The binder covered a patch of the copper resistance protein from Helicobacter marmotae made up of a loop rich in methionine and proline, a neighbouring turn of histidine and glycines, and adjoining strands, with an aspartate near the chain's end. The binder was a nanobody, whose variable loops are called CDR1, CDR2 and CDR3.

Target sequence: MCMAFSLSYGFEKVITNKDDFEITLSSPKNFTSGHNSFEVSIKKDHALIKAEGLKVSFIMPEMPGMPKMTENAQLEAKDTKFLGQVSLPHGGTWQIRISFMYQGGEQRARSSIDF

Starting nanobody: QVQLVESGGGLVQPGGSLRLSCAASGSISNFIARGWYRQAPGKQRELVAHIFVTGSLRYADSVKGRFTISRDNAKNTVYLQMNSLKPEDTAVYYCNEFRMGSRGSGGYYRPKSGSWGQGTQVTVSS

Modelled complex:
Amino acid sequence: MCMAFSLSYGFEKVITNKDDFEITLSSPKNFTSGHNSFEVSIKKDHALIKAEGLKVSFIMPEMPGMPKMTENAQLEAKDTKFLGQVSLPHGGTWQIRISFMYQGGEQRARSSIDF
Amino acid sequence: QVQLVESGGGLVQPGGSLRLSCAASGSISNFIARGWYRQAPGKQRELVAHIFVTGSLRYADSVKGRFTISRDNAKNTVYLQMNSLKPEDTAVYYCNEFRMGSRGSGGYYRPKSGSWGQGTQVTVSS
Repeated sequence: MCMAFSLSYGFEKVITNKDDFEITLSSPKNFTSGHNSFEVSIKKDHALIKAEGLKVSFIMPEMPGMPKMTENAQLEAKDTKFLGQVSLPHGGTWQIRISFMYQGGEQRARSSIDF
Repeated sequence: QVQLVESGGGLVQPGGSLRLSCAASGSISNFIARGWYRQAPGKQRELVAHIFVTGSLRYADSVKGRFTISRDNAKNTVYLQMNSLKPEDTAVYYCNEFRMGSRGSGGYYRPKSGSWGQGTQVTVSS
């Protein structure tokens, strides 16, 4: 008996910004403290697009006794997708800030991740 | 609950060194960071250094290159090695820690600070 099982992503988050760009962040593993690898893809009008200058930042807001922390992902473009890597010093709710250029205009998106 | 005890303060001349210890008792579940803070007379308490569960380190700009935070997990103790001490390092030094708290108002998991102890005095004077 042969059964094919689809692999499920450990983490996937789809974000639609105010200009209807659809940004997907995904990874086969849930995020943890330490090193994380993930993939970014961007759609406009249901089609994958080539974005320029993609930046993805993970932010822990400041609180008394713990200053704001910003961890910028290292990104490598691969065709119409991006491979990202980021090291996070601890868990919690991290804010995600995304920016990129498309056809000369800047696009932004916000999200968060719990781990 | 974790209780933290600071020790190792004292009087030292400029250019001297001291090593502070922060010993913890009790369980350290949900641990995310332990840090050193200081408060000089008439000033607000400020972060000196953090060591995170991942081993990542953070230092205040004023102490980078002079202070080193480290830990000994077997002794459940965090240290602050202070070299090249200056009169402006004079302060009461406190240890504190952050743990992952419950999901709070608004659904966020945020670091939660522990209680402050009495601290240990460091005095740098000629």

Every structure and binding verdict here came from computation, and none from experiment. Residues are numbered sequentially along each chain, without an antibody scheme. Each variant was made by editing the current lead, initially the starting nanobody, and compared with it.

Variant 1 changed tyrosine 109 to arginine, arginine 110 to glutamine and proline 111 to glutamine in CDR3. Tyr109 had touched target Gly92 and Asp114 and hydrogen-bonded through its backbone to target Thr93. Arg110 had rested on target Pro61, and Pro111 on target Met63 and Met66. The variant scored below the current lead. Gln111 reached target Met60 and Met63, but Gln110 only grazed the latter and Arg109 had no steady partner, suggesting that the loop sat less securely.

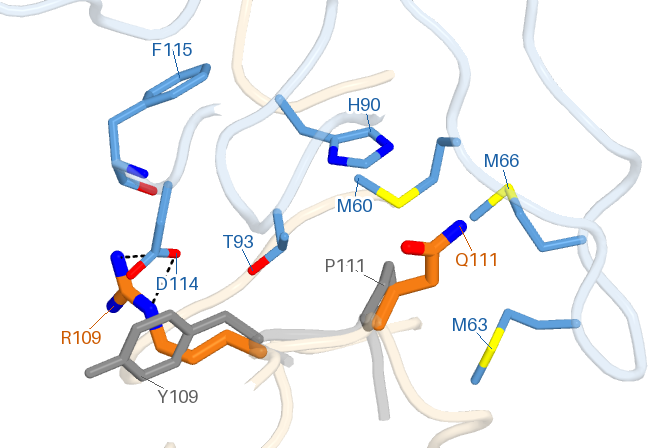
Proline 111 to glutamine and tyrosine 109 to arginine near target Met60, Met63 and Asp114, with old side chains gray, new ones orange and target residues blue. In every panel, a dashed line is a polar contact in that particular model; the description keeps to bonds found in a majority of the models.

Variant 2 combined arginine 58 to leucine, phenylalanine 98 to threonine and tyrosine 109 to leucine. Arg58 in CDR2 had hydrogen-bonded to the backbone of target Pro67, Phe98 in CDR3 had covered target Gly65 and Met66, and Tyr109 had paired with target Thr93. The combination was predicted to be severely damaging. No reliable binding arrangement emerged, so the harm could not be traced to particular contacts.

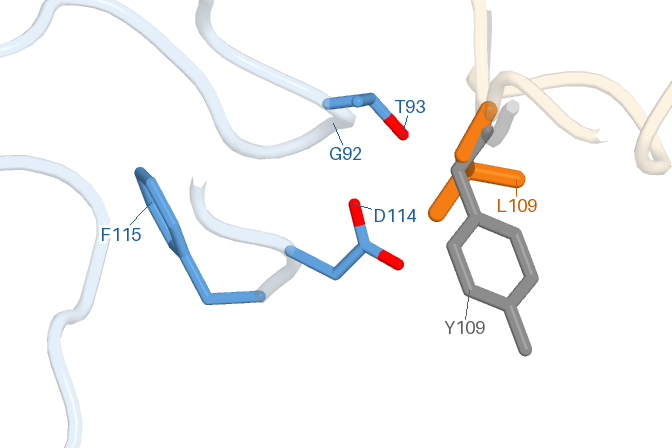
Tyrosine 109 to leucine, with target Gly92, Thr93 and Asp114.

Variant 3 changed tyrosine 108 to glutamine, where CDR3 leaned on target Thr93. It scored about level with the current lead and was not kept. Glutamine touched the same threonine, so that contact apparently needed no aromatic ring.

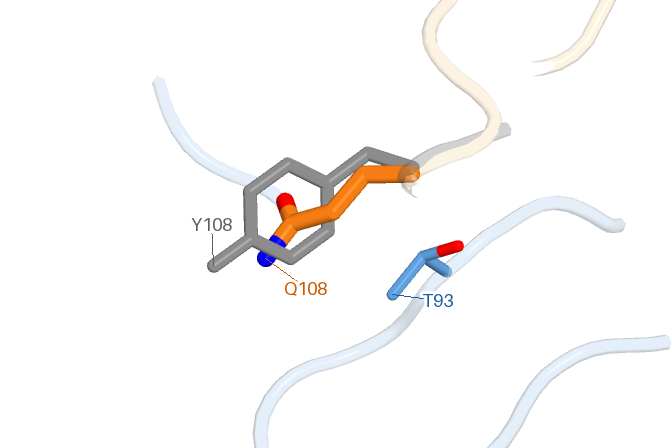
Tyrosine 108 to glutamine beside target Thr93.

Variant 4 changed tyrosine 108 to asparagine and tyrosine 109 to arginine, the pair lying along target Gly92, Thr93 and Asp114. It was expected to be a stronger binder and became the current lead. Asn108 still touched target Thr93. Arg109 kept the backbone bonds to that residue, adding a salt bridge to target Asp114 and a hydrogen bond to the backbone of target Phe115. Pairing opposite charges plausibly helped, although neither edit was tested alone. The same arginine had found no partner in variant 1, so its value probably depended on its neighbours.

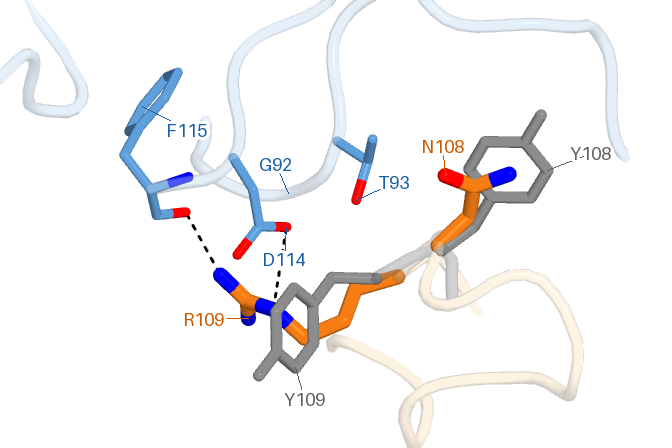
Tyrosine 109 to arginine and tyrosine 108 to asparagine, with target Thr93, Asp114 and Phe115.

Variant 5 changed serine 56 to isoleucine, at a CDR2 position that had brushed target Pro89. The edit was predicted to be tolerated, leaving the current lead in place. Isoleucine lay against target Ser87 and Pro89, but the added contact brought no evident benefit.

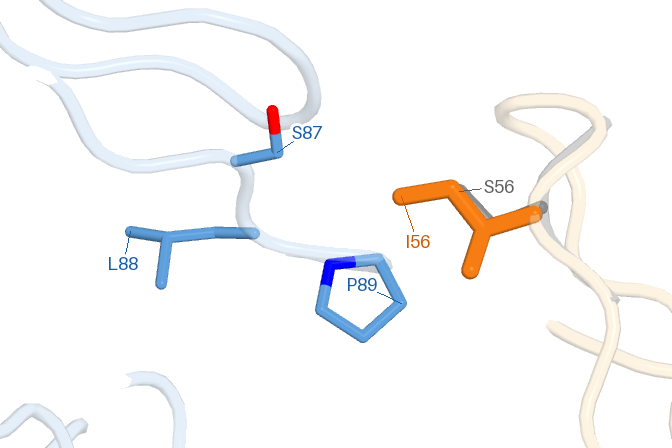
Serine 56 to isoleucine near target Ser87 and Pro89.

Variant 6 combined serine 56 to valine, arginine 110 to asparagine and proline 111 to phenylalanine. In the current lead, Ser56 grazed target Pro89, Arg110 touched target Pro61 and Met63, and Pro111 sat among target Met60, Met66 and His90. This variant was expected to be a weaker binder. Val56 and Phe111 both made contact, but Asn110 did not. The binder's Arg109 lost a backbone bond to target Thr93, and its Arg58 lost a salt bridge to target Glu71. Replacing a rigid proline with a bulky ring may have displaced the loop.

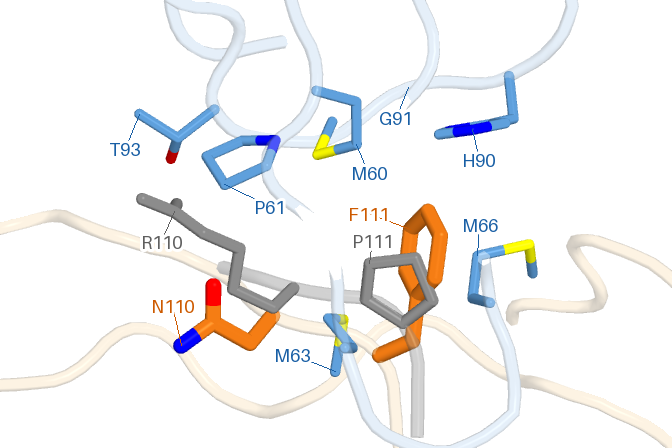
Proline 111 to phenylalanine and arginine 110 to asparagine, with target Met60, Met63, Met66 and His90.

Variant 7 changed methionine 100 to leucine, where CDR3 met target Gly92. The edit was predicted to be advantageous and was carried forward. Leucine covered both Gly91 and Gly92 of the target, although binder Arg109 lost its contact with the latter. Glycines leave the backbone exposed, and a branched, less flexible side chain probably fitted that surface better.

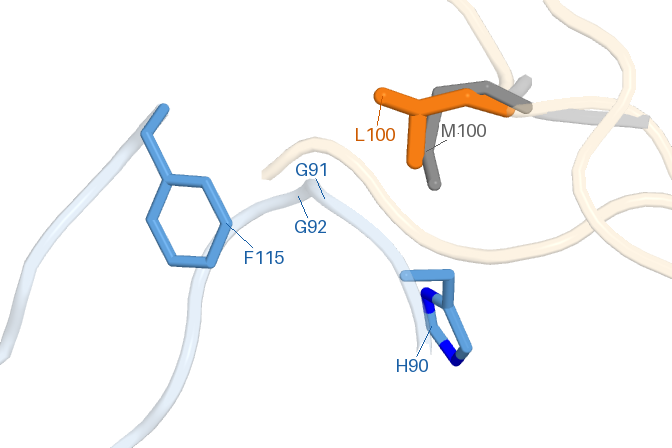
Methionine 100 to leucine beside target Gly91 and Gly92.

Variant 8 paired threonine 54 to lysine with phenylalanine 98 to leucine. Thr54 in CDR2 had touched target Ser33 and Pro89, hydrogen-bonding to the proline's backbone, while Phe98 lay over target Gly65 and Met66. The variant scored below the current lead. Lys54 lost the hydrogen bond, and both Leu98 and the binder's framework Tyr37 let go of target Gly65. Either edit could have been responsible.

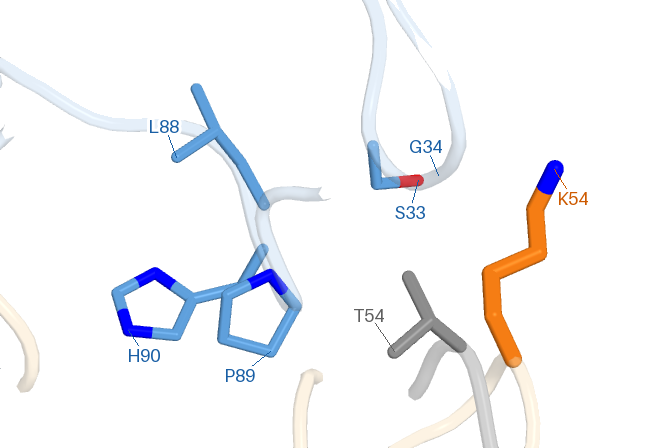
Threonine 54 to lysine near target Ser33 and Pro89.

Variant 9 changed arginine 58 to phenylalanine, arginine 109 to lysine and arginine 110 to phenylalanine. Arg58 had by now settled against target Met69, Arg109 bonded to target Thr93, Asp114 and Phe115, and Arg110 touched target Pro61. The variant was expected to be a much weaker binder. Both rings found methionine and proline partners, but the nanobody shifted, and Lys109 kept only its backbone bonds. Lysine carries the same charge as arginine but perhaps could not replace its longer reach and broad hydrogen-bonding head.

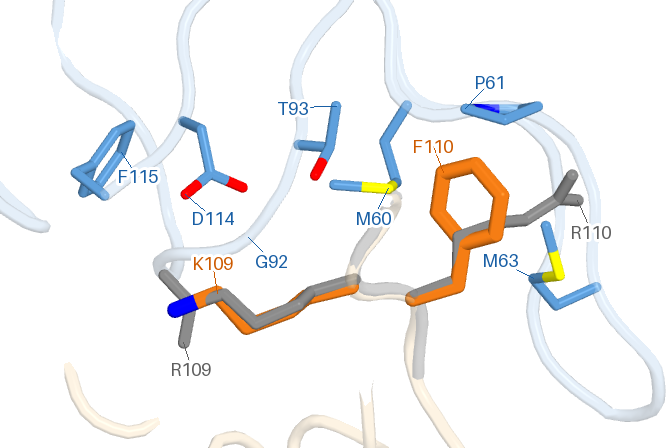
Arginine 109 to lysine and arginine 110 to phenylalanine, with target Met60, Pro61, Thr93 and Asp114.

Variant 10 changed serine 113 to leucine, at a CDR3 position with no steady partner. The edit was predicted to be damaging. Leucine only skimmed target Pro64 and Gly65, which did not explain the decline.

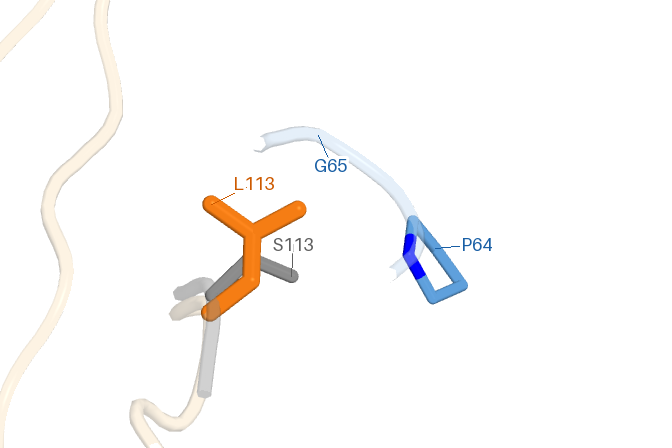
Serine 113 to leucine near target Pro64 and Gly65.

Variant 11 changed the same unengaged serine 113 to isoleucine. It scored about the same as the current lead and was set aside. Isoleucine made no lasting contact either.

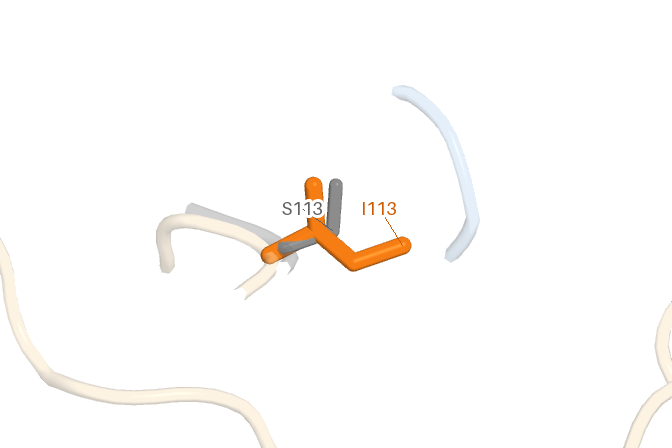
Serine 113 to isoleucine, with no target residue close enough to draw.

Variant 12 combined asparagine 108 to tyrosine, proline 111 to threonine and serine 113 to tyrosine. Asn108 had touched target Thr93, Pro111 had touched target Met60 and Met66, and Ser113 had been free. The variant scored far below the current lead. Tyr108 kept its contact and Tyr113 gained target Met63 and Pro64, but Thr111 lost target Met66, and binder Val53 lost target His90. Removing the proline was again a possible cause, though it was not isolated.

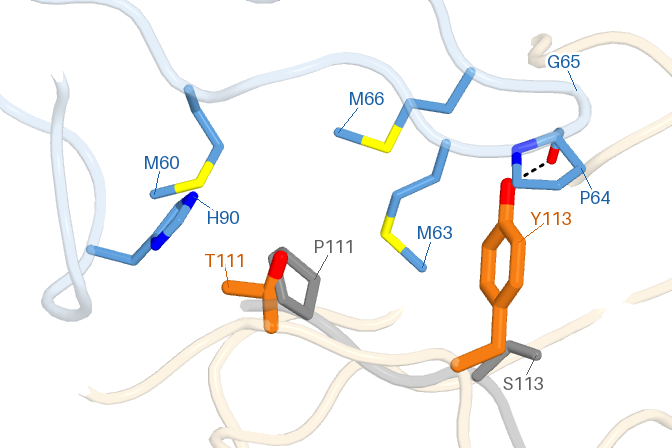
Proline 111 to threonine and serine 113 to tyrosine, with target Met60, Met63, Pro64 and Met66.

Variant 13 changed phenylalanine 52 to valine, phenylalanine 98 to valine and arginine 109 to methionine. Phe52 in CDR2 had spanned target Met66, Met69, Pro89 and His90, Phe98 had covered target Gly65 and Met66, and Arg109 had held target Thr93, Asp114 and Phe115. Together the edits were predicted to be highly damaging. The nanobody sat differently, with Val52 on target Pro89, Val98 on target Met66 and Met109 backbone-bonded to target Gly91. Losing both rings and the salt bridge probably left too little to hold the original arrangement.

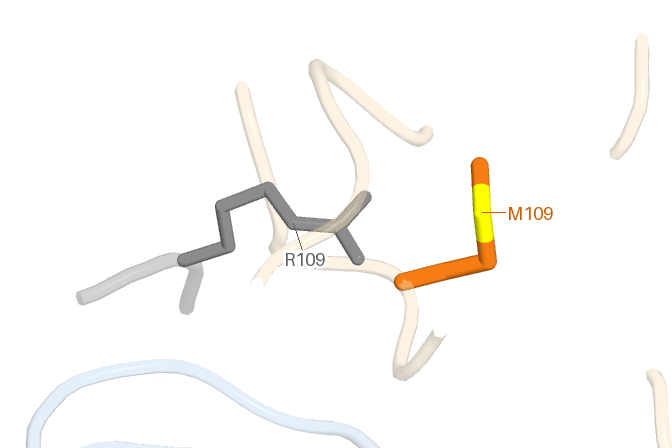
Arginine 109 to methionine, with the old binder laid onto the new pose and no target residue near enough to draw.

Variant 14 changed arginine 99 to leucine and arginine 110 to valine in CDR3. Arg99 had lacked a steady partner, and Arg110 had touched target Pro61. The pair was predicted to be tolerated but was not adopted. Leu99 stayed unengaged, while Val110 met target Met60 and Met63 instead, apparently an even exchange.

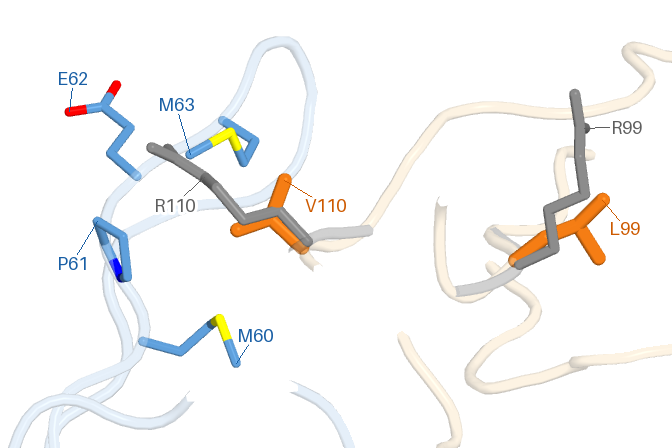
Arginine 110 to valine and arginine 99 to leucine, with target Met60, Pro61 and Met63.

Variant 15 changed leucine 57 to threonine, at a CDR2 position without steady target contact. It scored roughly level, and the current lead stood. Threonine likewise stayed out of the interface.

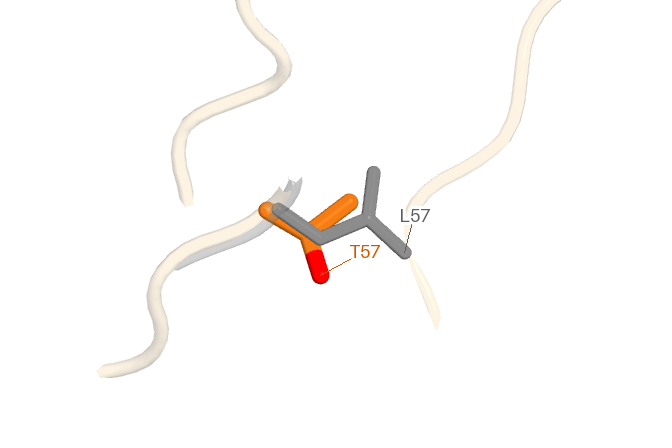
Leucine 57 to threonine, with no target residue within drawing range.

Variant 16 combined phenylalanine 31 to arginine in CDR1 with arginine 110 to valine and serine 113 to leucine. Of the old residues, only Arg110 had a steady partner, target Pro61. The variant scored above the current lead and replaced it. Val110 lay against target Met60 and Met63, Leu113 grazed target Pro64 and Gly65, and Arg31 remained free. Elsewhere, binder His50 gained a hydrogen bond to the backbone of target Gly65, while binder Arg103 gained one to the backbone of target Asp114 and touched target Phe115. Since Leu113 alone had scored lower and Val110 had appeared in a neutral variant, the gain may have come from Arg31 indirectly or from the edits acting together.

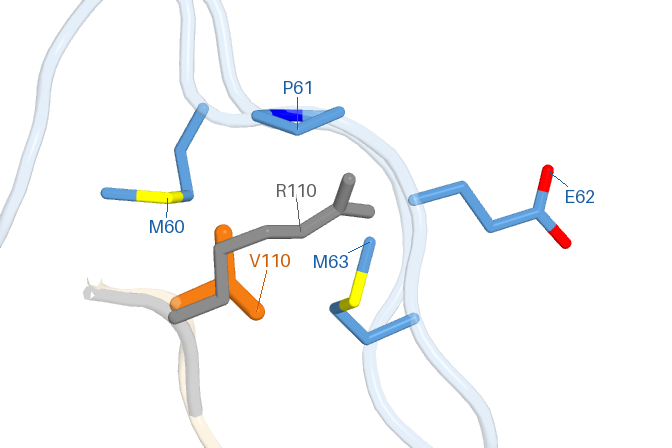
Arginine 110 to valine beside target Met60, Pro61 and Met63.

Variant 16 was the best design overall and was expected to be a much stronger binder than the start. It carried phenylalanine 31 to arginine, methionine 100 to leucine, tyrosine 108 to asparagine, tyrosine 109 to arginine, arginine 110 to valine and serine 113 to leucine.

Final nanobody: QVQLVESGGGLVQPGGSLRLSCAASGSISNRIARGWYRQAPGKQRELVAHIFVTGSLRYADSVKGRFTISRDNAKNTVYLQMNSLKPEDTAVYYCNEFRLGSRGSGGNRVPKLGSWGQGTQVTVSS

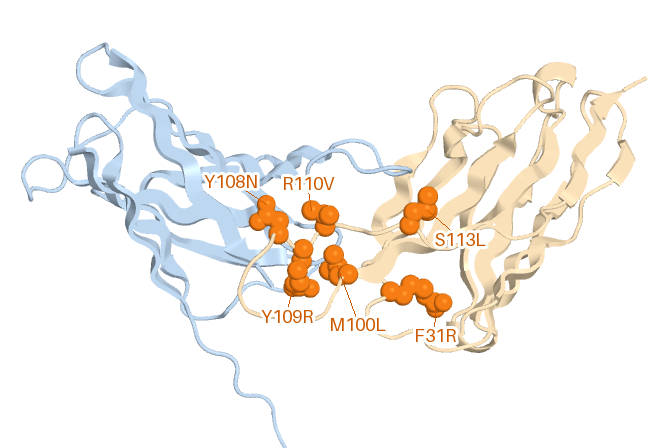
The whole final complex, with the target pale blue, the binder pale orange and side chains that differ from the start as orange spheres.

The predictions favored a binder that covered the target's methionines and glycines with nonpolar side chains and met its Asp114 with arginines. On the binder, that meant aromatic rings at 52 and 98, leucine at 100, proline at 111 and a small hydrogen-bonding threonine at 54. Arginines at 103 and 109 supplied the charge, with the backbone of 109 paired to target Thr93. Of these preferences, only leucine at 100 was isolated by a single edit. Binder positions 56, 57 and 108 were more permissive, and 110 accepted valine. The predictions went against combinations that shrank the rings at 52 or 98, or replaced binder Pro111 or Arg109, and new contacts did not make up for losing the established ones.